# Design review: a minibinder against ribosomal protein uS7

The binder covers a helical surface near the C-terminus of small ribosomal subunit protein uS7, along with the chain's tail and neighboring strands. Charged side chains flank a methionine and small alanines on this surface, and aromatic residues cluster toward the tail.

Target sequence: MPRRRVIGQRKILPDPKFGSELLAKFVNILMVDGKKSTAESIVYSALETLAQRSGKSELEAFEVALENVRPTVEVKSRRVGGSTYQVPVEVRPVRRNALAMRWIVEAARKRGDKSMALRLANELSDAADNKGTAVKKREDVHRMAEANKAFAHYRW

Starting binder sequence: DDEKAFKLQLKFVKLSEKIVYKYIRSGEEELNAKEEEIEKVIKAFKKAYGKDISKEDAKNYLKALFERYKNQ

Modelled complex:
Amino acid sequence: MPRRRVIGQRKILPDPKFGSELLAKFVNILMVDGKKSTAESIVYSALETLAQRSGKSELEAFEVALENVRPTVEVKSRRVGGSTYQVPVEVRPVRRNALAMRWIVEAARKRGDKSMALRLANELSDAADNKGTAVKKREDVHRMAEANKAFAHYRW
Amino acid sequence: DDEKAFKLQLKFVKLSEKIVYKYIRSGEEELNAKEEEIEKVIKAFKKAYGKDISKEDAKNYLKALFERYKNQ
């Protein structure tokens, strides 16, 4: 048998600067075309700016921003018989991190700032203040889930 | 795509909330939506989900949303 790891098992190496698995995941979400060192440089530059603005360490500042973007609920379409229903579901912790990071990166990319590092720093700063496009996305996702609780008794 | 669908579904929810909050702010005991409001909901639902919804189902959705929101 080959000496390969079991299918589906995945291990992510911590980031080289802070030793954080969480940051390593964030770098991977930001990364384009396999350019990991470019993504790392952008993340580290943004975190330095975020830390300076907040007076916290890089990891603490990142965690504050990330926490404000993490969703707890979302809506999933479920098929029962011939009908489709919109069902609010609790978001698992690993997915909460993934969604929050994705929303921050997507929001940063749409900003008008001159560099990606500055776009990311500004989005993270806004998120830390419970503002910005990523936080708004979380709020909209939660609004969808709440509205669909009122709909729980209907078959569409 | 999924982002387009989410935005249309969010618009449907926001329209429904706007209607519901009108009745909550006026102090109504129950929601009795106007025909115009029901038709707006039906149109928005079609755009959001690609399906028709009956007038009765649209009315019942708005009533359910009203009851949930007025008790918050």

All structures and binding effects described here come from computation, not measurement.

The binder has 72 residues and three helices. At the start, helix 1 lies against target Asp140, Arg143 and Met144, helix 3 follows the target from Glu146 to Tyr154, and helix 2 reaches target Trp156. Each variant is built on and compared with the current lead, the best design up to that point.

## Helices 1 and 3 along the target helix

Predicted binding by the L10H/L65K variant falls far behind that of the starting design. Binder Leu10 originally rests against target Asp140 and Met144, and binder Leu65 against target Ala150. The variant has no reliably modelled position on the target. Polar side chains probably suit these packing sites poorly, though either substitution could be responsible.

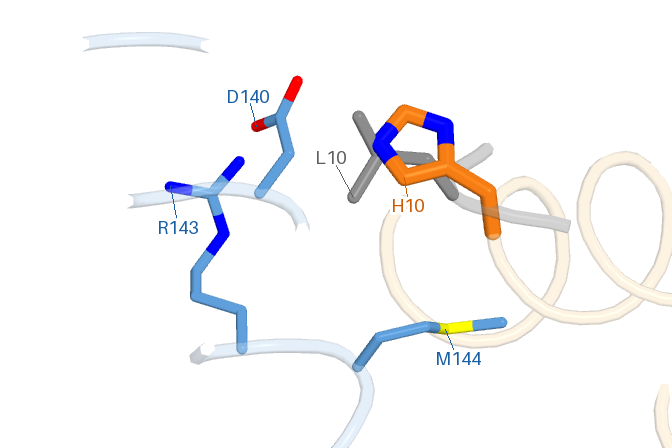
L10H is shown with the old side chain in gray, the new one in orange, and target Asp140, Arg143 and Met144 in blue. Each close-up shows one of several predicted models, with close polar atoms joined by dashes; the text goes by what most predictions agree on, which may be fewer bonds.

Against the target, the E3G/Q9T variant is predicted to perform far worse than the current lead. Binder Glu3 only grazes target Lys137, while binder Gln9 lies against Met144. No dependable complex emerges after the change. Glycine may loosen helix 1, and threonine may lack glutamine's reach, but the two effects cannot be separated.

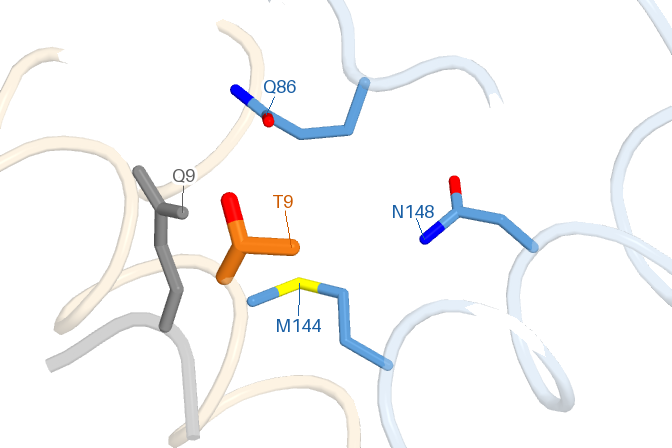
Q9T is shown with target Gln86, Met144 and Asn148.

With V13I/R68E, predicted affinity drops sharply. Binder Val13 sits against target Arg143, Met144 and Ala147, and binder Arg68 forms a salt bridge with target Glu146. The variant cannot be placed with confidence. Isoleucine may crowd the first site, while glutamate would put a negative charge opposite another at the second.

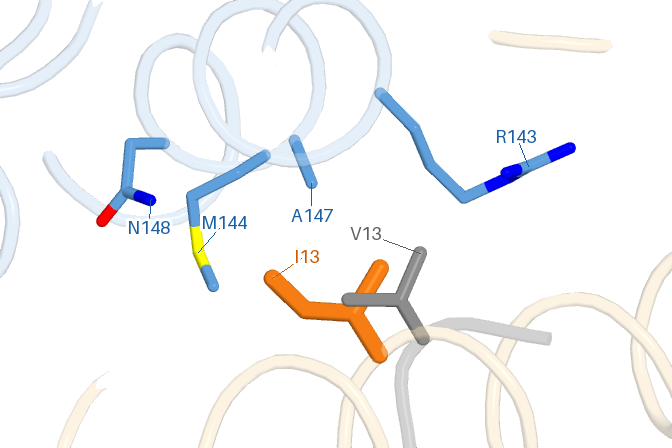
V13I is shown with target Arg143, Met144, Ala147 and Asn148.

Applied to this binder, I53L/L65W is predicted to be detrimental. Binder Ile53, in a loop, contacts target Trp156, whereas leucine there only brushes Tyr154. Binder Trp65 keeps leucine's contact with target Ala150 and adds Ala147. Either the lost loop contact or the bulk of the indole could account for the decline. The starting design remains the current lead.

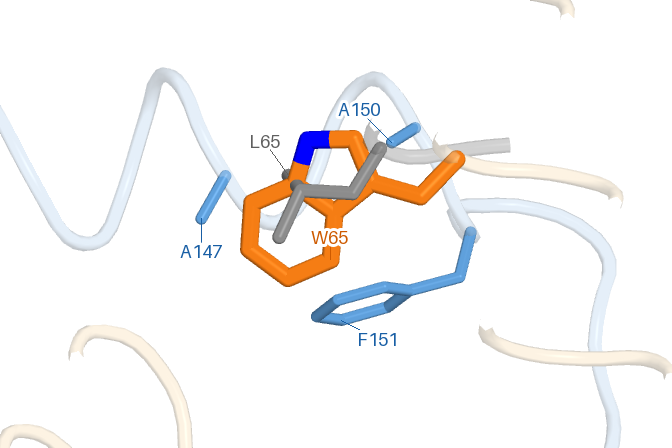
L65W is shown beside target Ala147, Ala150 and Phe151.

## Helix 1 opposite target Arg143

Modelled binding by the K14T/E17Q variant surpasses that of the current lead, and both substitutions are carried forward. Binder Lys14 holds a positive charge near target Lys136 and Arg143; threonine removes that charge and hydrogen-bonds to Arg143. Binder Gln17 replaces glutamate's salt bridge to the same arginine with a hydrogen bond.

Elsewhere, binder Phe6 gains contact with target Val75 and Gln86, and binder Gln9 bonds to the backbone of target Thr84, while binder Val13 leaves Met144. Relief of charge repulsion is a plausible explanation, although this pair alone cannot assign the credit.

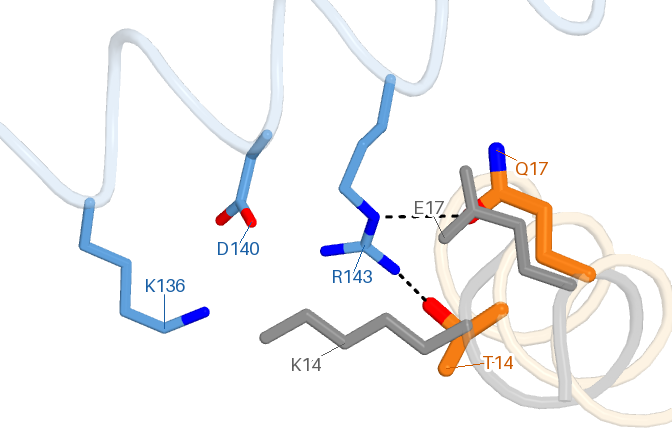
K14T and E17Q are shown with target Lys136, Asp140 and Arg143.

## Aromatic contacts with the target's tail and strands

The L15V/Y61F variant is predicted to perform better than the current lead and takes its place. Binder position 15 makes no lasting target contact as either leucine or valine. Binder Tyr61 touches target Phe151 and Trp156, whereas Phe61 keeps only Phe151, and binder Phe6 loses target Gln86. The contacts do not explain the gain. Removing a hydroxyl may suit the nonpolar surroundings, or Val15 may act through the binder's fold.

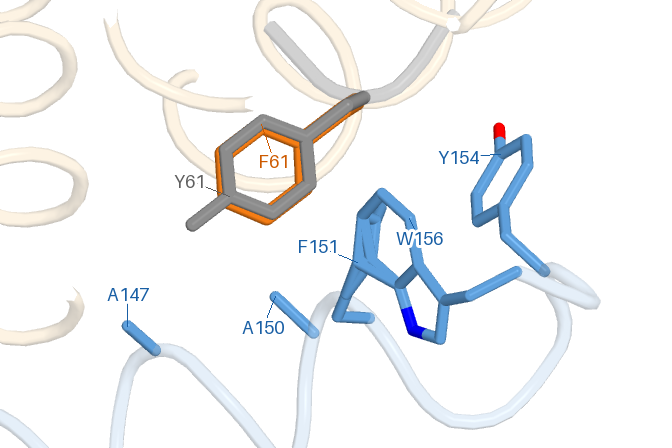
Y61F is shown among target Ala147, Ala150, Phe151, Tyr154 and Trp156.

For F6Y/Y49F, computed affinity worsens. Binder Phe6 nestles among target Val75, Asp140, Val141 and Met144, but tyrosine contacts just Gln86 and Met144, suggesting that its hydroxyl fits the largely nonpolar site poorly. Binder Phe49 keeps target Tyr85 and adds Phe151, but loses the backbone hydrogen bond that Tyr49 makes to target Ser83. New hydrogen bonds from binder Lys51 to Ser83 and binder Asp57 to Trp156 apparently do not compensate.

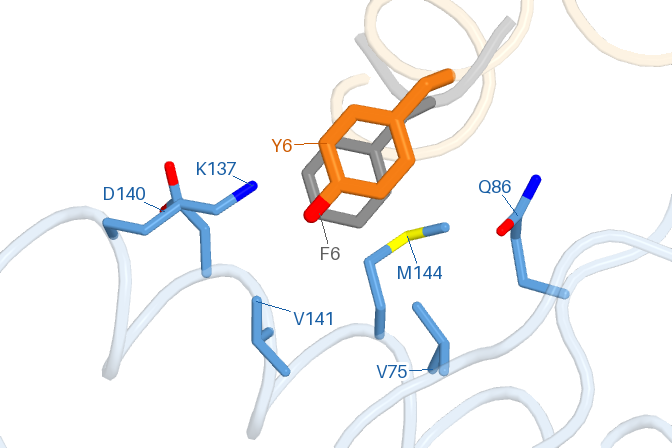
F6Y is shown with target Val75, Gln86, Lys137, Asp140, Val141 and Met144.

Together, F61Y and A64S are predicted to be strongly detrimental to binding. The restored binder Tyr61 meets target Tyr154 and Trp156 instead of Phe151. Binder position 64 goes from skimming target Ala150 to lying against Tyr154, and binder Leu65 loses target Ala147. The added hydroxyls may shift how helix 3 sits. An earlier lead has tyrosine at 61 in contact with Phe151, so that residue alone may not explain so large a loss.

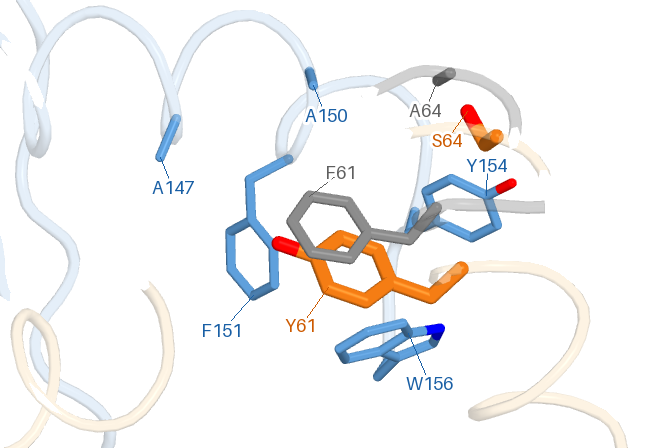
F61Y and A64S are shown with target Ala147, Ala150, Phe151, Tyr154 and Trp156.

## Around target Met144 and Glu146

Predicted binding by the Q9A/Q17N variant trails the current lead by a wide margin. Binder Gln9 hydrogen-bonds to target Gln86 and the Thr84 backbone; alanine loses both bonds and retains only the packing against Met144. Binder Asn17, a methylene shorter than glutamine, scarcely reaches target Arg143, and binder Thr14 also loses its bond to that arginine. Both new side chains appear too short to sustain the polar contacts.

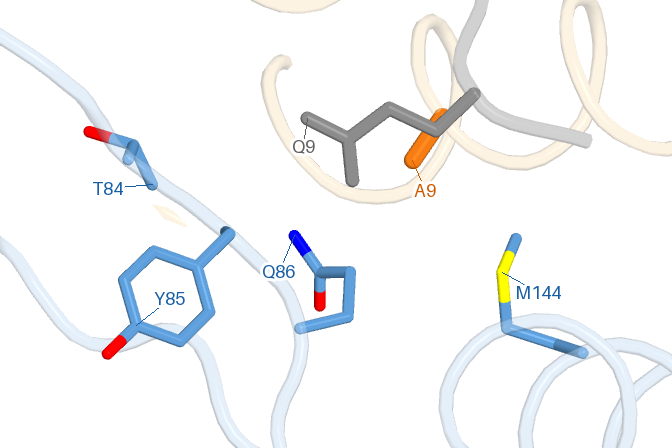
Q9A is shown with target Thr84, Tyr85, Gln86 and Met144.

Against the target, the L10K/N60V variant is expected to perform worse than the current lead. Binder Lys10 gains a salt bridge to target Asp140 but gives up leucine's contact with Met144. Binder Val60 stays against target Tyr154 without the backbone hydrogen bond of Asn60. Binder Phe6 also loses target Val141, Gln9 loses its Met144 contact, and Thr14 its bond to Arg143. The new charge pair seems insufficient to offset these losses.

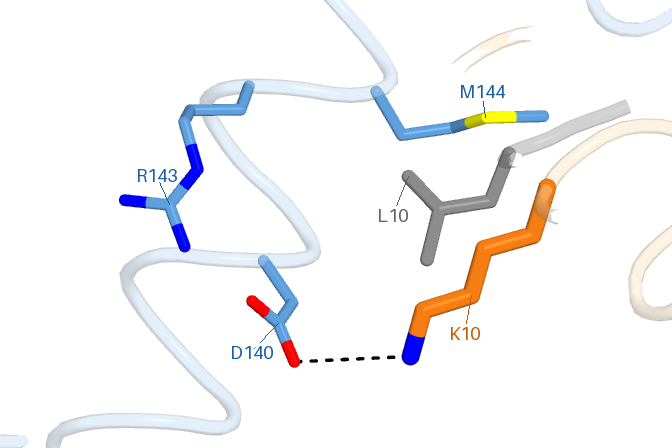
L10K is shown beside target Asp140, Arg143 and Met144.

With Q9L alone, predicted affinity falls steeply, and no trustworthy bound arrangement is found. Leucine is close to glutamine in size, but its side chain cannot hydrogen-bond to target Thr84 or Gln86. This isolated substitution suggests that binder position 9 depends on its polar amide, even though it also touches the hydrophobic target Met144.

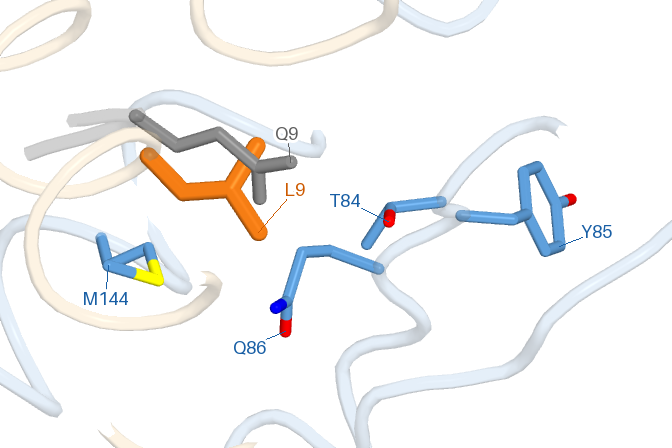
Q9L is shown with target Thr84, Tyr85, Gln86 and Met144.

Applied to the current lead, F45M/R68N is predicted to weaken binding. Binder Met45 preserves phenylalanine's contacts with target Phe151 and Trp156. Binder Asn68 only grazes target Glu146, losing arginine's salt bridge there and its packing against Lys149 and Ala150. The contacts point toward position 68, but a cost from removing the ring at 45 cannot be excluded.

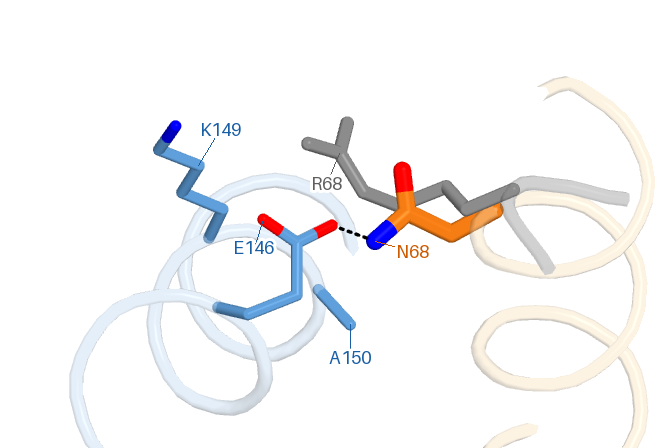
R68N is shown with target Glu146, Lys149 and Ala150.

## The contact face of helix 1 and the surface of helix 2

Computed binding by the F6Y/K40E variant trails that of the current lead. Binder Tyr6 again contacts target Gln86 and Met144 while giving up Val75, Asp140 and Val141, and binder Ala5 loses target Thr84. Binder position 40 has no persistent target contact with either charge. The repeated rearrangement makes the tyrosine the likelier cause.

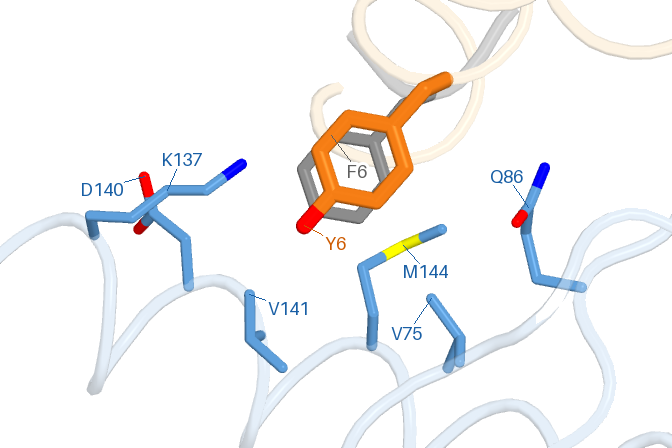
F6Y is shown among target Val75, Gln86, Lys137, Asp140, Val141 and Met144.

The E3A/L10P variant is predicted to perform far worse than the current lead, and its placement on the target is uncertain. Binder Glu3 has no stable contact to lose, whereas Leu10 lies against target Asp140 and Met144. Proline lacks the backbone NH needed for helical hydrogen bonding, so it probably distorts helix 1 as well as removing leucine's packing.

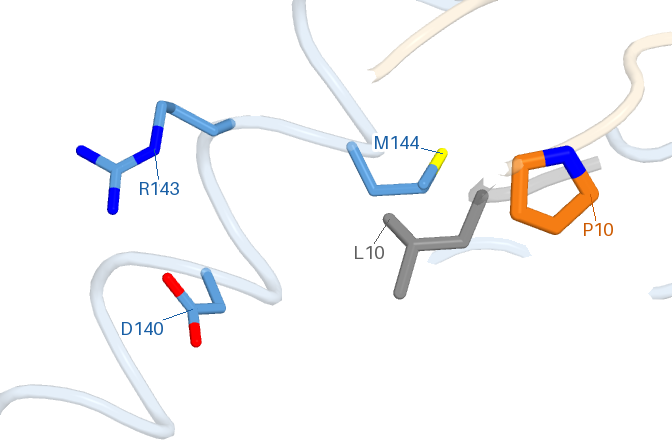
L10P is shown with target Asp140, Arg143 and Met144.

With K40E alone, predicted affinity is about the same, and the substitution is not carried forward. Neither lysine nor glutamate at this position on binder helix 2 engages the target consistently. The neutral result indicates that F6Y accounts for the decline of the F6Y/K40E variant.

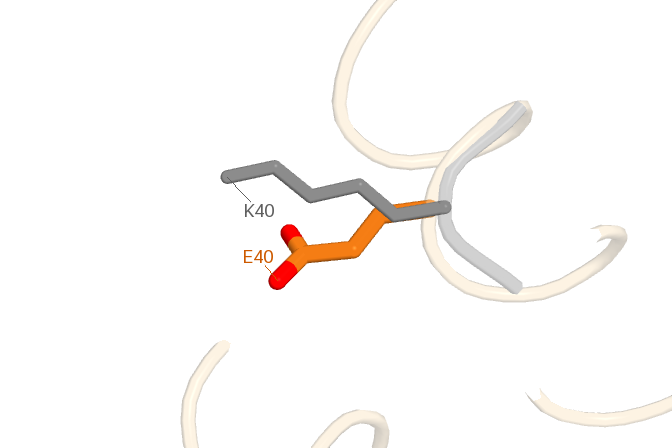
K40E is shown with no target residue near enough to be drawn.

In combination, F6R and Q9M are predicted to be highly detrimental, leaving no reliable model of the complex. Arginine would bring a charge to the site where binder Phe6 meets target Val75, Val141 and Met144. Methionine would remove the hydrogen bonds from binder Gln9 to target Thr84 and Gln86, as leucine would. Either change could plausibly disrupt this end of the interface.

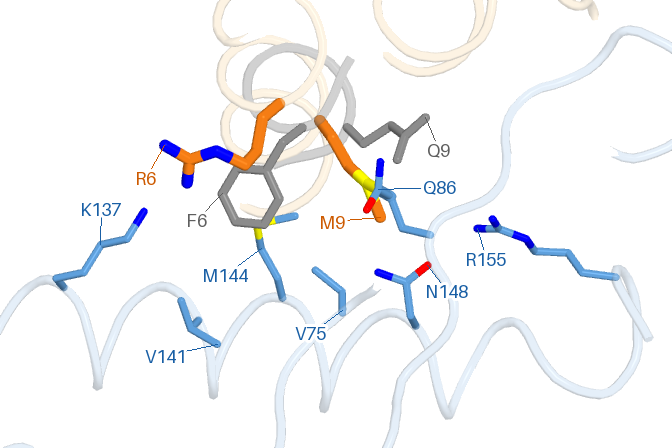
F6R and Q9M are shown with target Val75, Gln86, Lys137, Val141, Met144, Asn148 and Arg155.

Predicted binding by the Q17E variant surpasses that of the current lead, and the substitution is kept. Binder Glu17 still lies against target Arg143 and exchanges glutamine's hydrogen bond for a salt bridge, although binder Lys51 loses a hydrogen bond to target Tyr85. Charge complementarity is the likely benefit. Because this restores the starting residue, it also suggests that K14T drives the earlier K14T/E17Q gain.

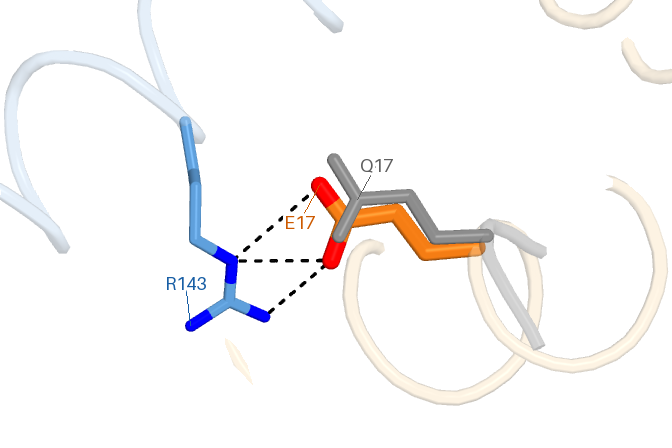
Q17E is shown beside target Arg143.

## The interface as a whole

The best design overall carries K14T, L15V and Y61F. It is predicted to bind far better than the starting design, and its interface is modelled with confidence.

Final binder sequence: DDEKAFKLQLKFVTVSEKIVYKYIRSGEEELNAKEEEIEKVIKAFKKAYGKDISKEDAKNFLKALFERYKNQ

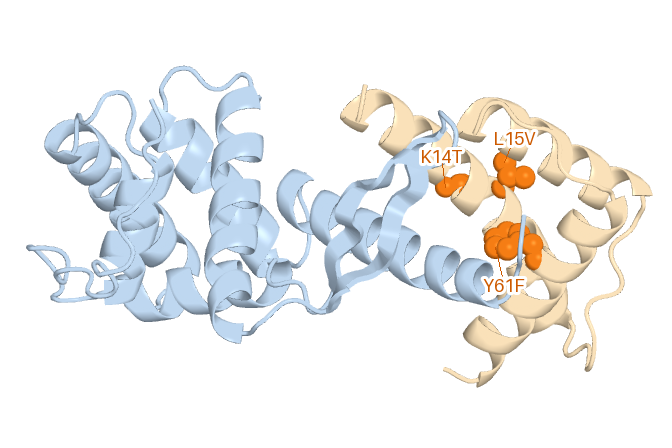
The final complex is shown with the target in pale blue, the binder in pale orange, and the side chains that differ from the start as orange spheres.

The predictions favor a helix 1 that surrounds target Met144 with binder Phe6, Gln9 and Leu10. Position 6 suits a nonpolar ring without a hydroxyl, position 9 an amide long enough to reach target Thr84 and Gln86, and position 10 an aliphatic, helix-forming side chain. Opposite target Arg143, they favor a small, neutral hydrogen-bonding residue at binder position 14 and a carboxylate at 17.

On helix 3, the favored arrangement places binder Phe61 against target Phe151, Leu65 over target Ala147 and Ala150, and Arg68 in a salt bridge with target Glu146. Binder Val13 and Phe45 add nonpolar packing from the other helices. The evidence is firmest at binder positions 6, 9 and 17, since the other contact positions are changed only in pairs.

The predictions argue against tyrosine or arginine at binder position 6, losing the amide at 9, polar residues or proline at 10, a positive charge at 14, and a short or acidic residue at 68. They favor designs that match the target's charges while preserving both the nonpolar packing and the hydrogen bonds to its neighboring strand.